Scientist: How does a nanobody grip a site that mixes oily side chains with acidic and basic ones? The target is a putative secreted protein from Edaphobacter aggregans.

Target: MIELDEAAAGRPVTMQVGERVRITLPENRTTGYRWQVGGDCAGILAVEDDEAKPGSGVPGAGGERVWVFAAKAEGRCELRFESVRAWEKSSTGKTASFPVAVMKG

Starting nanobody: EVQLVESGGGLVQPGGSLRLSCAASGYTVRYSTNGWYRQAPGKGREFVAAIDNDGDTGYADSVKGRFTISRDNSKNTVYLQMNSLRAEDTAVYYCAASALSGYNFDYWGQGTQVTVSS

This is the structural model for those sequences.
């Protein structure tokens, strides 16, 4: 299992078919902003899990959002995360992108 | 190998109700954004409703208060409950899905006809 966070954004990730990556990004759901996943990874990666983890309850502490993706096929693509309000194009400009290369192994 | 299969369309009188179903395979509805679009003859494809991975919903203004999108994650199925149907709702209804949890729909079904006739 490959583990990535916001600090790893922009760095290429190499995977083999059958390998998994867990991506954790900060998300304060009380603001109404949620990470949405885009890019061109359909058919190369599949979502296996998507979980919101609330904050600890400490003032100023936000939560996290955690995805697990499985590499299903060879190819190159980019996972693009954008923090938006649901059904709106209102964005804070927060993004995180992960270039991915999946090899046959 | 993603497949979306719509069912539940048919002929109905104005003011009537229909429930559309979209049976999905090849991906998990719970982790995806799913939606319904429609296309009347001679018109472009029009957004109707969507439900994202968080369960948040959005609707076209023309259907708010009359249509309800829902999902059953255990059956990997998305529904559209259509109430108070009008002649203007006559169209082919298409199920759509994002392979990831975004708002760009990658997969489409073949459509099911809904006809609301006088």
């Amino acid at each position: 299992m490959i583990e990535l966070d916001e600090a790893a954004a922009g760095r290429p990730v190499t995977m083999q078919v059958g390998e998994r990556v867990r991506i954790t990004l900060p998300e304060n759901r009380t603001t109404g902003y949620r990470w949405q996943v885009g890019g061109d990874c359909a058919g190369i990666l599949a979502v296996e899990d998507d979980e919101a983890k609330p904050g600890s309850g400490v003032p100023g502490a936000g939560g996290e959002r955690v995805w697990v993706f499985a590499a299903k096929a060879e190819g190159r693509c980019e996972l693009r995360f954008e923090s938006v309000r649901a059904w709106e194009k209102s964005s804070t400009g927060k993004t995180a992108s992960f270039p991915v290369a999946v090899m046959k192994g | 190998e993603v497949q979306l299969v719509e069912s539940g369309g048919g002929l109905v009188q104005p003011g009537g109700s229909l429930r559309l179903s979209c049976a999905a395979s090849g991906y998990t509805v719970r982790y995806s954004t799913n939606g319904w679009y429609r296309q009347a003859p001679g018109k472009g494809r029009e957004f109707v409703a969507a439900i994202d991975n968080d369960g948040d919903t959005g609707y076209a203004d023309s259907v708010k208060g009359r249509f309800t999108i829902s999902r059953d994650n255990s059956k990997n199925t998305v529904y559209l409950q259509m109430n108070s149907l009008r002649a203007e709702d006559t169209a082919v209804y298409y199920c759509a899905a994002s392979a990831l949890s975004g708002y760009n729909f990658d997969y489409w079904g073949q459509g099911t006809q809904v006809t609301v006739s006088s």

Colleague: It has to suit both kinds of surface. Every structure and binding effect here is computed rather than measured. Edits are always to the binder, numbered sequentially rather than by an antibody scheme. The reference is the best design so far, initially the starting one.

Scientist: Does Tyr31→Thr with Ser101→Tyr strengthen the hold?

Colleague: No, predicted binding weakens. In CDR1, Tyr31 lies against the target strand from Val47 to Asp50, while Ser101 in CDR3 only grazes the target. The variant has no reliable pose, and either edit could be responsible.

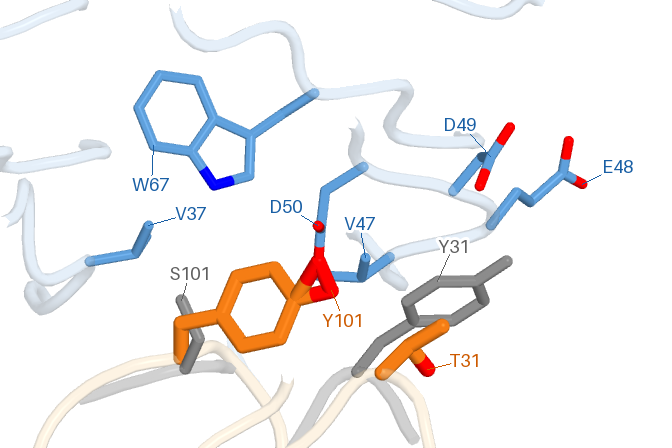
Tyr31→Thr and Ser101→Tyr, old side chains gray and new orange, with target residues including Val37, Val47 and Asp50 in blue. The close-ups each come from a single predicted structure, whose polar contacts are dashed; the text counts only contacts that most of the models share.

Scientist: Which binds more tightly, the reference or Asp56→Trp with Tyr107→Phe?

Colleague: The reference, by prediction. Asp56 in CDR2 forms a salt bridge with target Arg34, whereas Tyr107 hardly reaches the target. Losing the charge pair may matter, but the variant cannot be placed confidently.

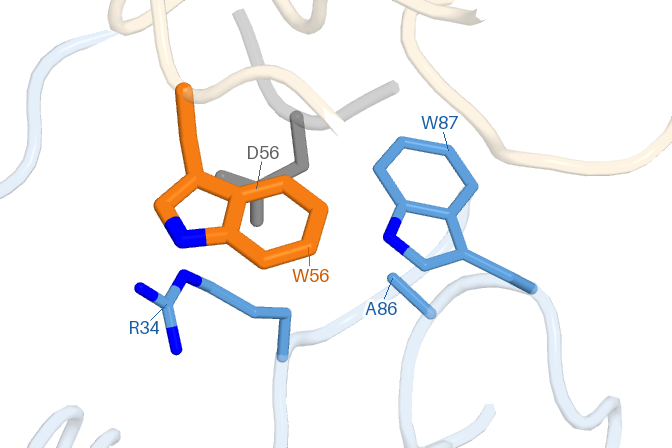
Asp56→Trp with target Arg34, Ala86 and Trp87.

Scientist: Does Asp56→Tyr with Ser101→Phe improve binding?

Colleague: No, modelled binding is worse. This round also removes the acid facing target Arg34, and introduces two bulky rings. With the pose uncertain, lost charge and crowding are both possible causes.

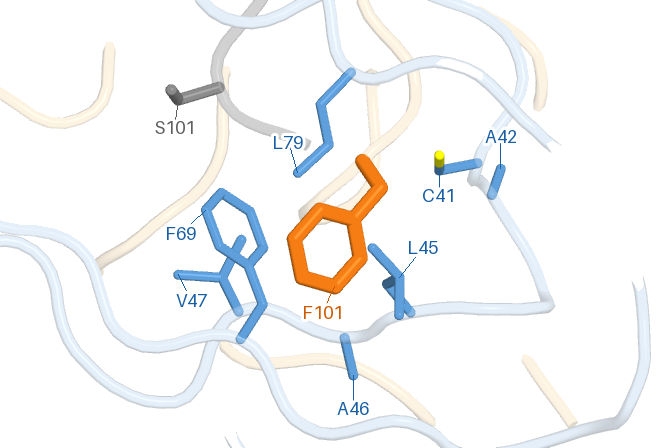
Ser101→Phe, overlaid on the reference pose, with target Leu45, Val47 and Phe69.

Scientist: Is Leu100→Val favourable?

Colleague: No, it is predicted to be unfavourable. Leu100 in CDR3 rests against target Val37 and Phe69. Valine is also hydrophobic but shorter, so it may not reach them. No dependable pose emerges.

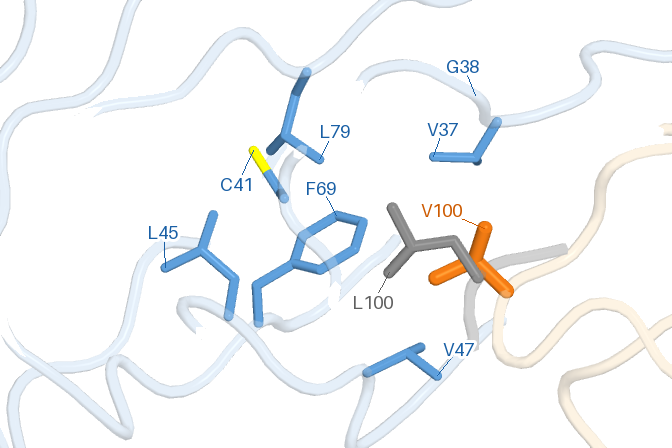
Leu100→Val with target Val37, Val47 and Phe69.

Scientist: With Asn53→Asp and Tyr107→Asn, does the binder hold on as well as before?

Colleague: No, it is expected to hold less well. Asn53 in CDR2 hydrogen-bonds to target Asp50, which an aspartate could repel. That is an inference, since the pose is unresolved and position 107 changes too.

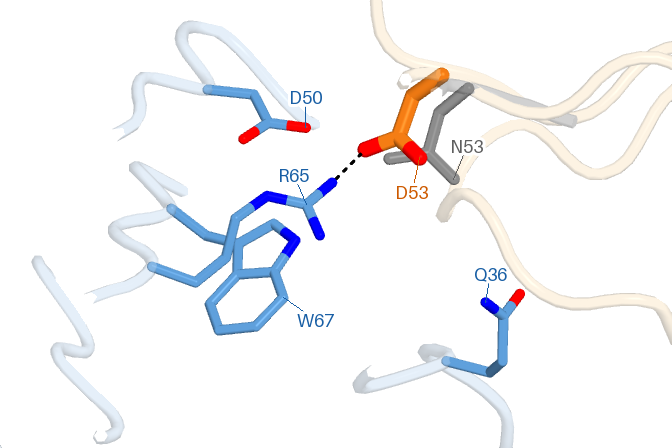
Asn53→Asp with target Gln36, Asp50 and Arg65.

Scientist: What is Leu100→Phe likely to do?

Colleague: It is predicted to enhance binding, and becomes the reference. Phenylalanine keeps the contacts with target Val37 and Phe69, adding Cys41, Ala42, Leu45, Val47 and Leu79. The ring appears to fill a hydrophobic pocket that leucine only partly occupies.

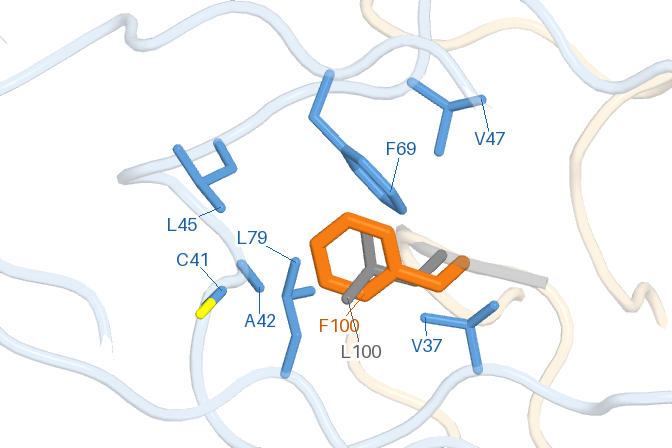
Leu100→Phe with target Val37, Leu45, Phe69 and Leu79.

Scientist: Does Phe100→Arg strengthen the grip?

Colleague: No, computed binding is far weaker, with no trustworthy pose. Arginine has length, but burying its charge among oily side chains is probably costly.

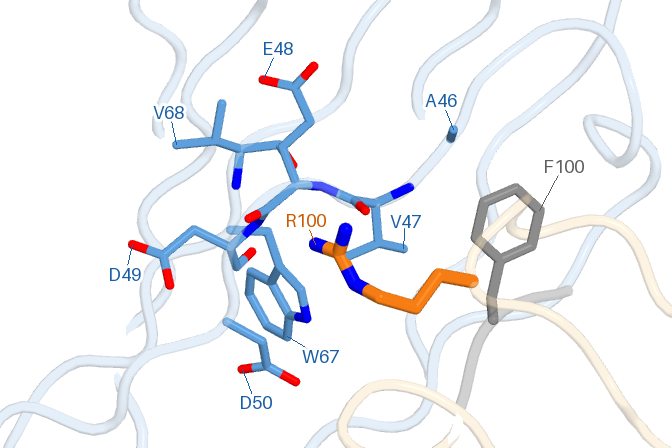
Phe100→Arg, overlaid on the reference pose, with target Val47, Asp50 and Trp67.

Scientist: Compare Phe100→Gly with the reference: which binds more tightly?

Colleague: The reference, by a wide predicted margin. The variant's placement is uncertain, but glycine has no side chain to fill the pocket and may also loosen the loop.

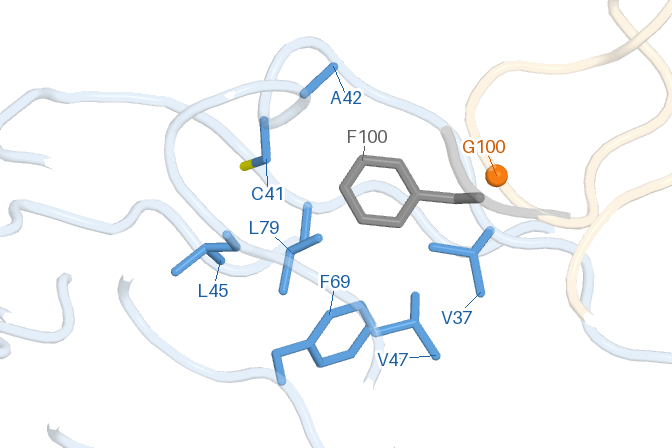
Phe100→Gly with target Val37, Leu45 and Phe69.

Scientist: Does Gly102→Ser with Asp106→Ala improve binding?

Colleague: No, predicted binding worsens. Both sit in CDR3. Position 102 keeps its backbone hydrogen bond to target Val37, while 106 loses its packing against target Ala42. Binder Asp54 gains a salt bridge to target Arg65, so the contacts give no clear explanation.

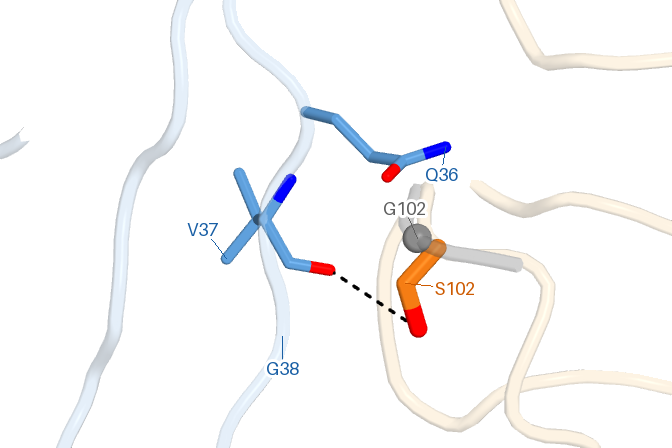
Gly102→Ser with target Gln36, Val37 and Gly38.

Scientist: Is Tyr31→Glu a favourable change?

Colleague: No, it is computed to be strongly unfavourable. In the reference, tyrosine covers target Val47, Glu48, Asp49 and Asp50, and hydrogen-bonds to the Glu48 backbone. Glutamate gives no reliable pose, plausibly because it removes the ring and brings negative charge to an acidic strand.

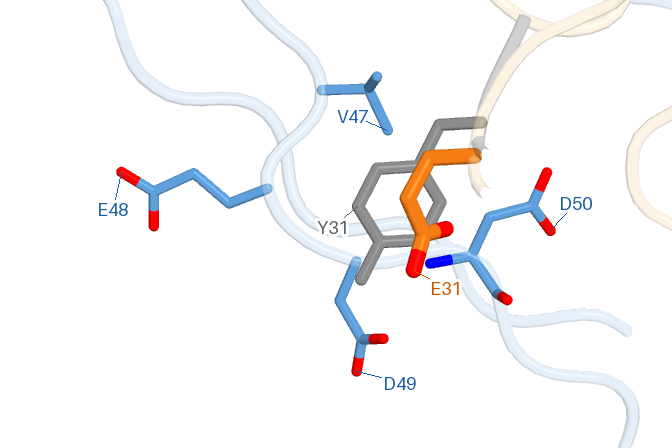
Tyr31→Glu with target Val47 through Asp50.

Scientist: Does Tyr31→Arg with Asp54→Trp hold on as well as the reference?

Colleague: No, its modelled hold is much poorer. Arginine might seem suited to that strand, but this round gives up both the tyrosine ring and Asp54's salt bridges to target Arg29 and Arg34. The pose is uncertain, and both losses could contribute.

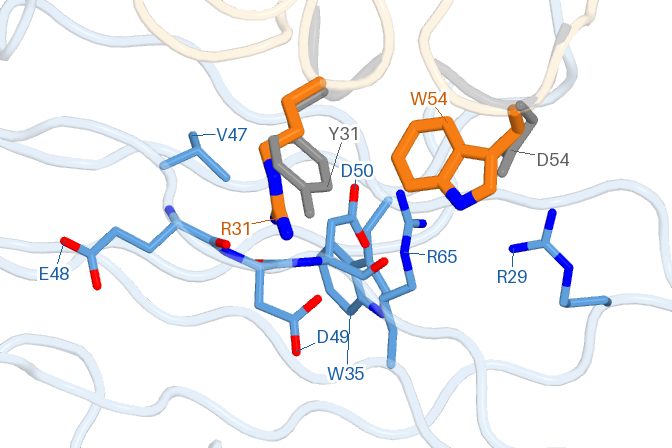
Tyr31→Arg and Asp54→Trp, overlaid on the reference pose, with target Arg29, Glu48 and Asp50.

Scientist: What are Gly58→Lys and Asp106→Ala likely to do together?

Colleague: They are expected to enhance binding, and both enter the reference. In CDR2, Gly58 only brushes target Trp87, whereas lysine packs against it, and binder Thr33 regains its contact with that ring. Ala106 has no steady contact. Since Asp106→Ala also appears in a losing pair, lysine is the likelier contributor, perhaps through its long chain lying on the indole, but it is never tested alone.

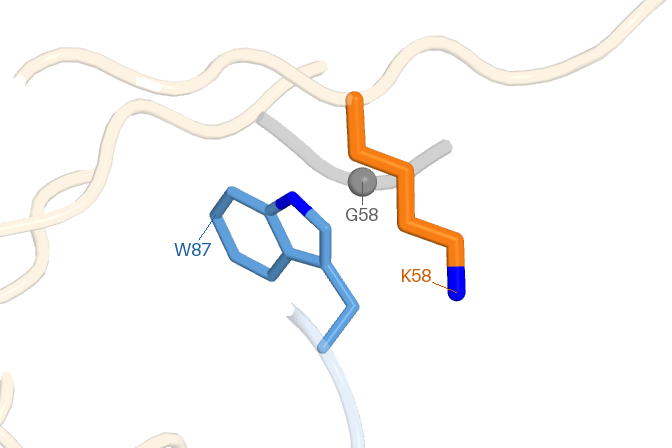
Gly58→Lys with target Trp87.

Scientist: Does Ile51→Gly with Ser101→Leu strengthen the hold?

Colleague: No, predicted binding falls sharply. Ser101 in this reference hydrogen-bonds to target Gln36 and the Val37 backbone. Leucine trades those bonds for packing on target Val37, Val47 and Phe69, and CDR2 gains polar contacts. Position 51 scarcely meets the target either way. The lost bonds may matter, or glycine may destabilise CDR2.

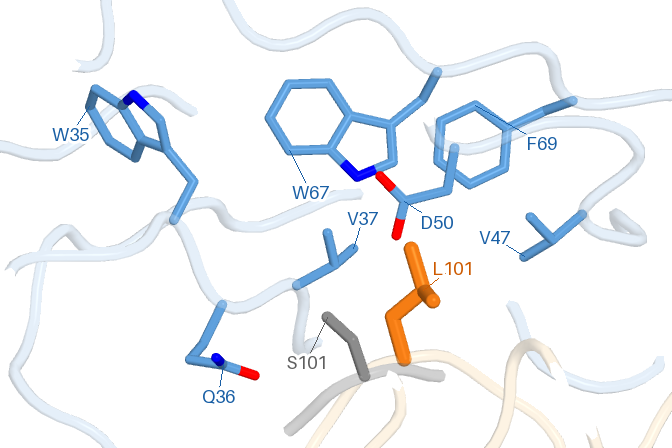
Ser101→Leu with target Gln36, Val37, Val47 and Phe69.

Scientist: Which binds more tightly, Asp56→Met with Gly102→Arg, or the reference?

Colleague: The variant is predicted to, so both edits carry forward. Arg102 retains the backbone bond to target Val37 and adds packing on Val37 and Gly38. Binder Asn53 gains a hydrogen bond to target Gln36, and binder Ser101 a backbone bond to Val37. Asp56 already lacks its salt bridge here and, like methionine, only skims target Ala86 and Trp87. The contacts suggest a closer fit along the strand, though neither edit is isolated.

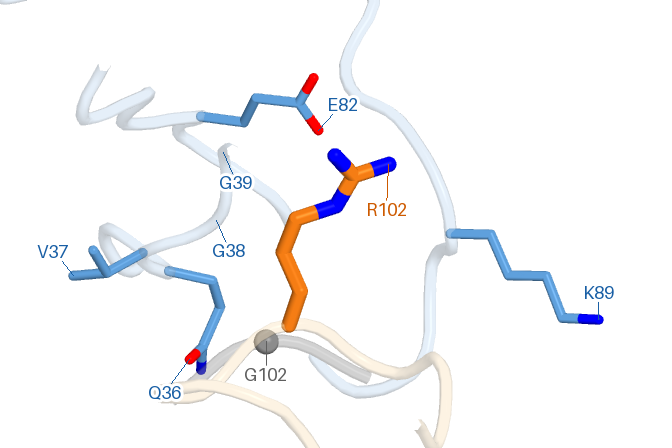
Gly102→Arg with target Gln36, Val37 and Gly38.

Scientist: Does Tyr31→Arg alone improve binding?

Colleague: No, computed binding is far worse. No convincing pose emerges even with binder Asp54 intact, suggesting that positive charge cannot replace tyrosine's packing and hydrogen bond.

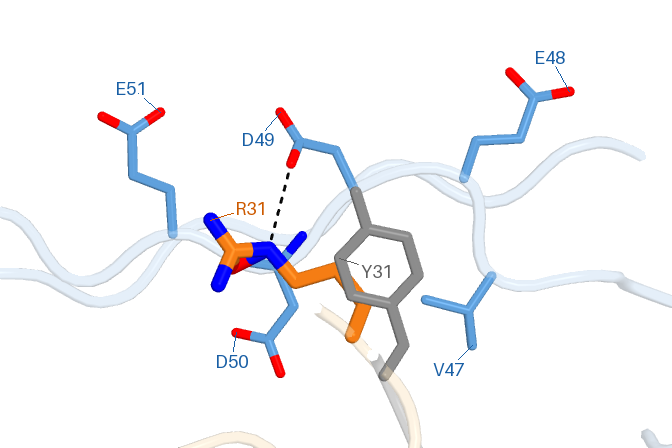
Tyr31→Arg with target Val47 through Glu51.

Scientist: Is Tyr31→Lys with Asn53→Tyr favourable?

Colleague: No, the prediction is strongly unfavourable. Besides losing the ring at 31, this round removes the amide that bonds to target Gln36 and Asp50. The pose is unreliable, and the two effects cannot be separated.

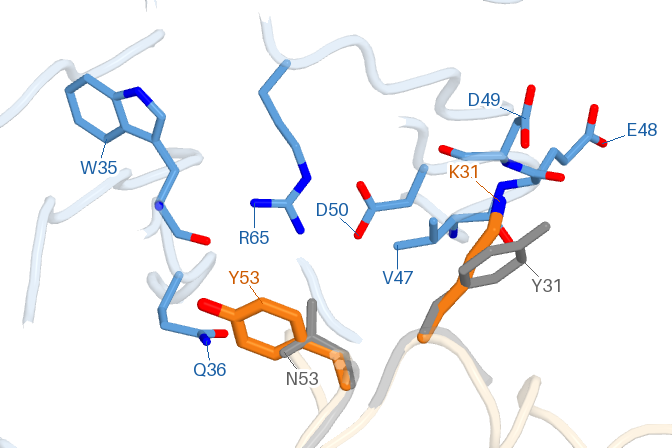
Tyr31→Lys and Asn53→Tyr, overlaid on the reference pose, with target Gln36, Glu48 and Asp50.

Scientist: With only Tyr31→Lys, does the binder hold on as well as before?

Colleague: No, it is predicted to hold far less well. Lysine just grazes target Glu48 and Asp49, and the binder shifts. Some new polar contacts form, but binder Asn53 loses its original bonds to target Gln36 and Asp50, and binder Ser101 its bond to Gln36. Tyrosine seems to help position the other loops.

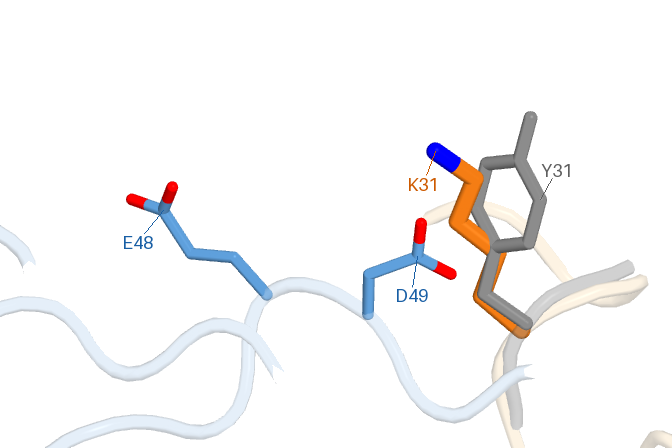
Tyr31→Lys, with the old binder overlaid on the new pose, beside target Glu48 and Asp49.

Scientist: Which design is best overall?

Colleague: The one carrying Asp56→Met, Gly58→Lys, Leu100→Phe, Gly102→Arg and Asp106→Ala. Its interface is confidently modelled, and its predicted binding is far better than the starting design's.

Final sequence: EVQLVESGGGLVQPGGSLRLSCAASGYTVRYSTNGWYRQAPGKGREFVAAIDNDGMTKYADSVKGRFTISRDNSKNTVYLQMNSLRAEDTAVYYCAASAFSRYNFAYWGQGTQVTVSS

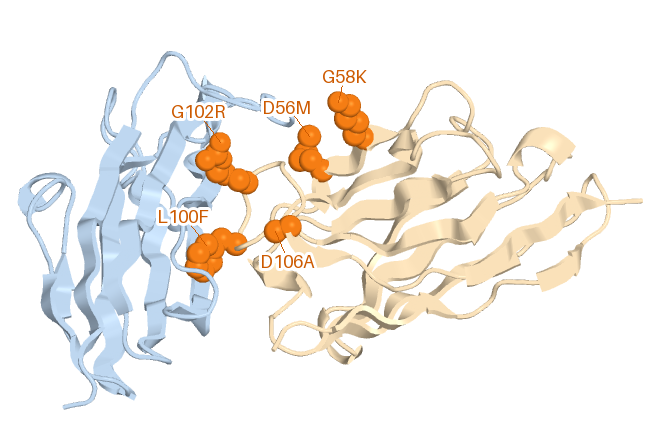
The final complex, target pale blue and binder pale orange, with side chains that differ from the start as orange spheres.

Scientist: So what does this target want from a binder?

Colleague: The predictions favour two aromatic anchors on the binder: Phe100 in the hydrophobic pocket and Tyr31 along the acidic strand. Small polar side chains, Asn53 and Ser101, supply hydrogen bonds, while the backbone at 101 and 102 pairs with target Val37. Binder Asp54 meets target Arg29 and Arg34, and binder Thr33, Ala50, Asp52, Lys58 and Tyr103 surround target Trp87. Long side chains at 58 and 102 look useful, on evidence from paired edits.

The predictions argue most clearly against small or charged residues at 100 and charged ones at 31, even when the charge complements the target. More tentatively, they discourage an acid at 53 and bulky replacements at 53, 54 or 101.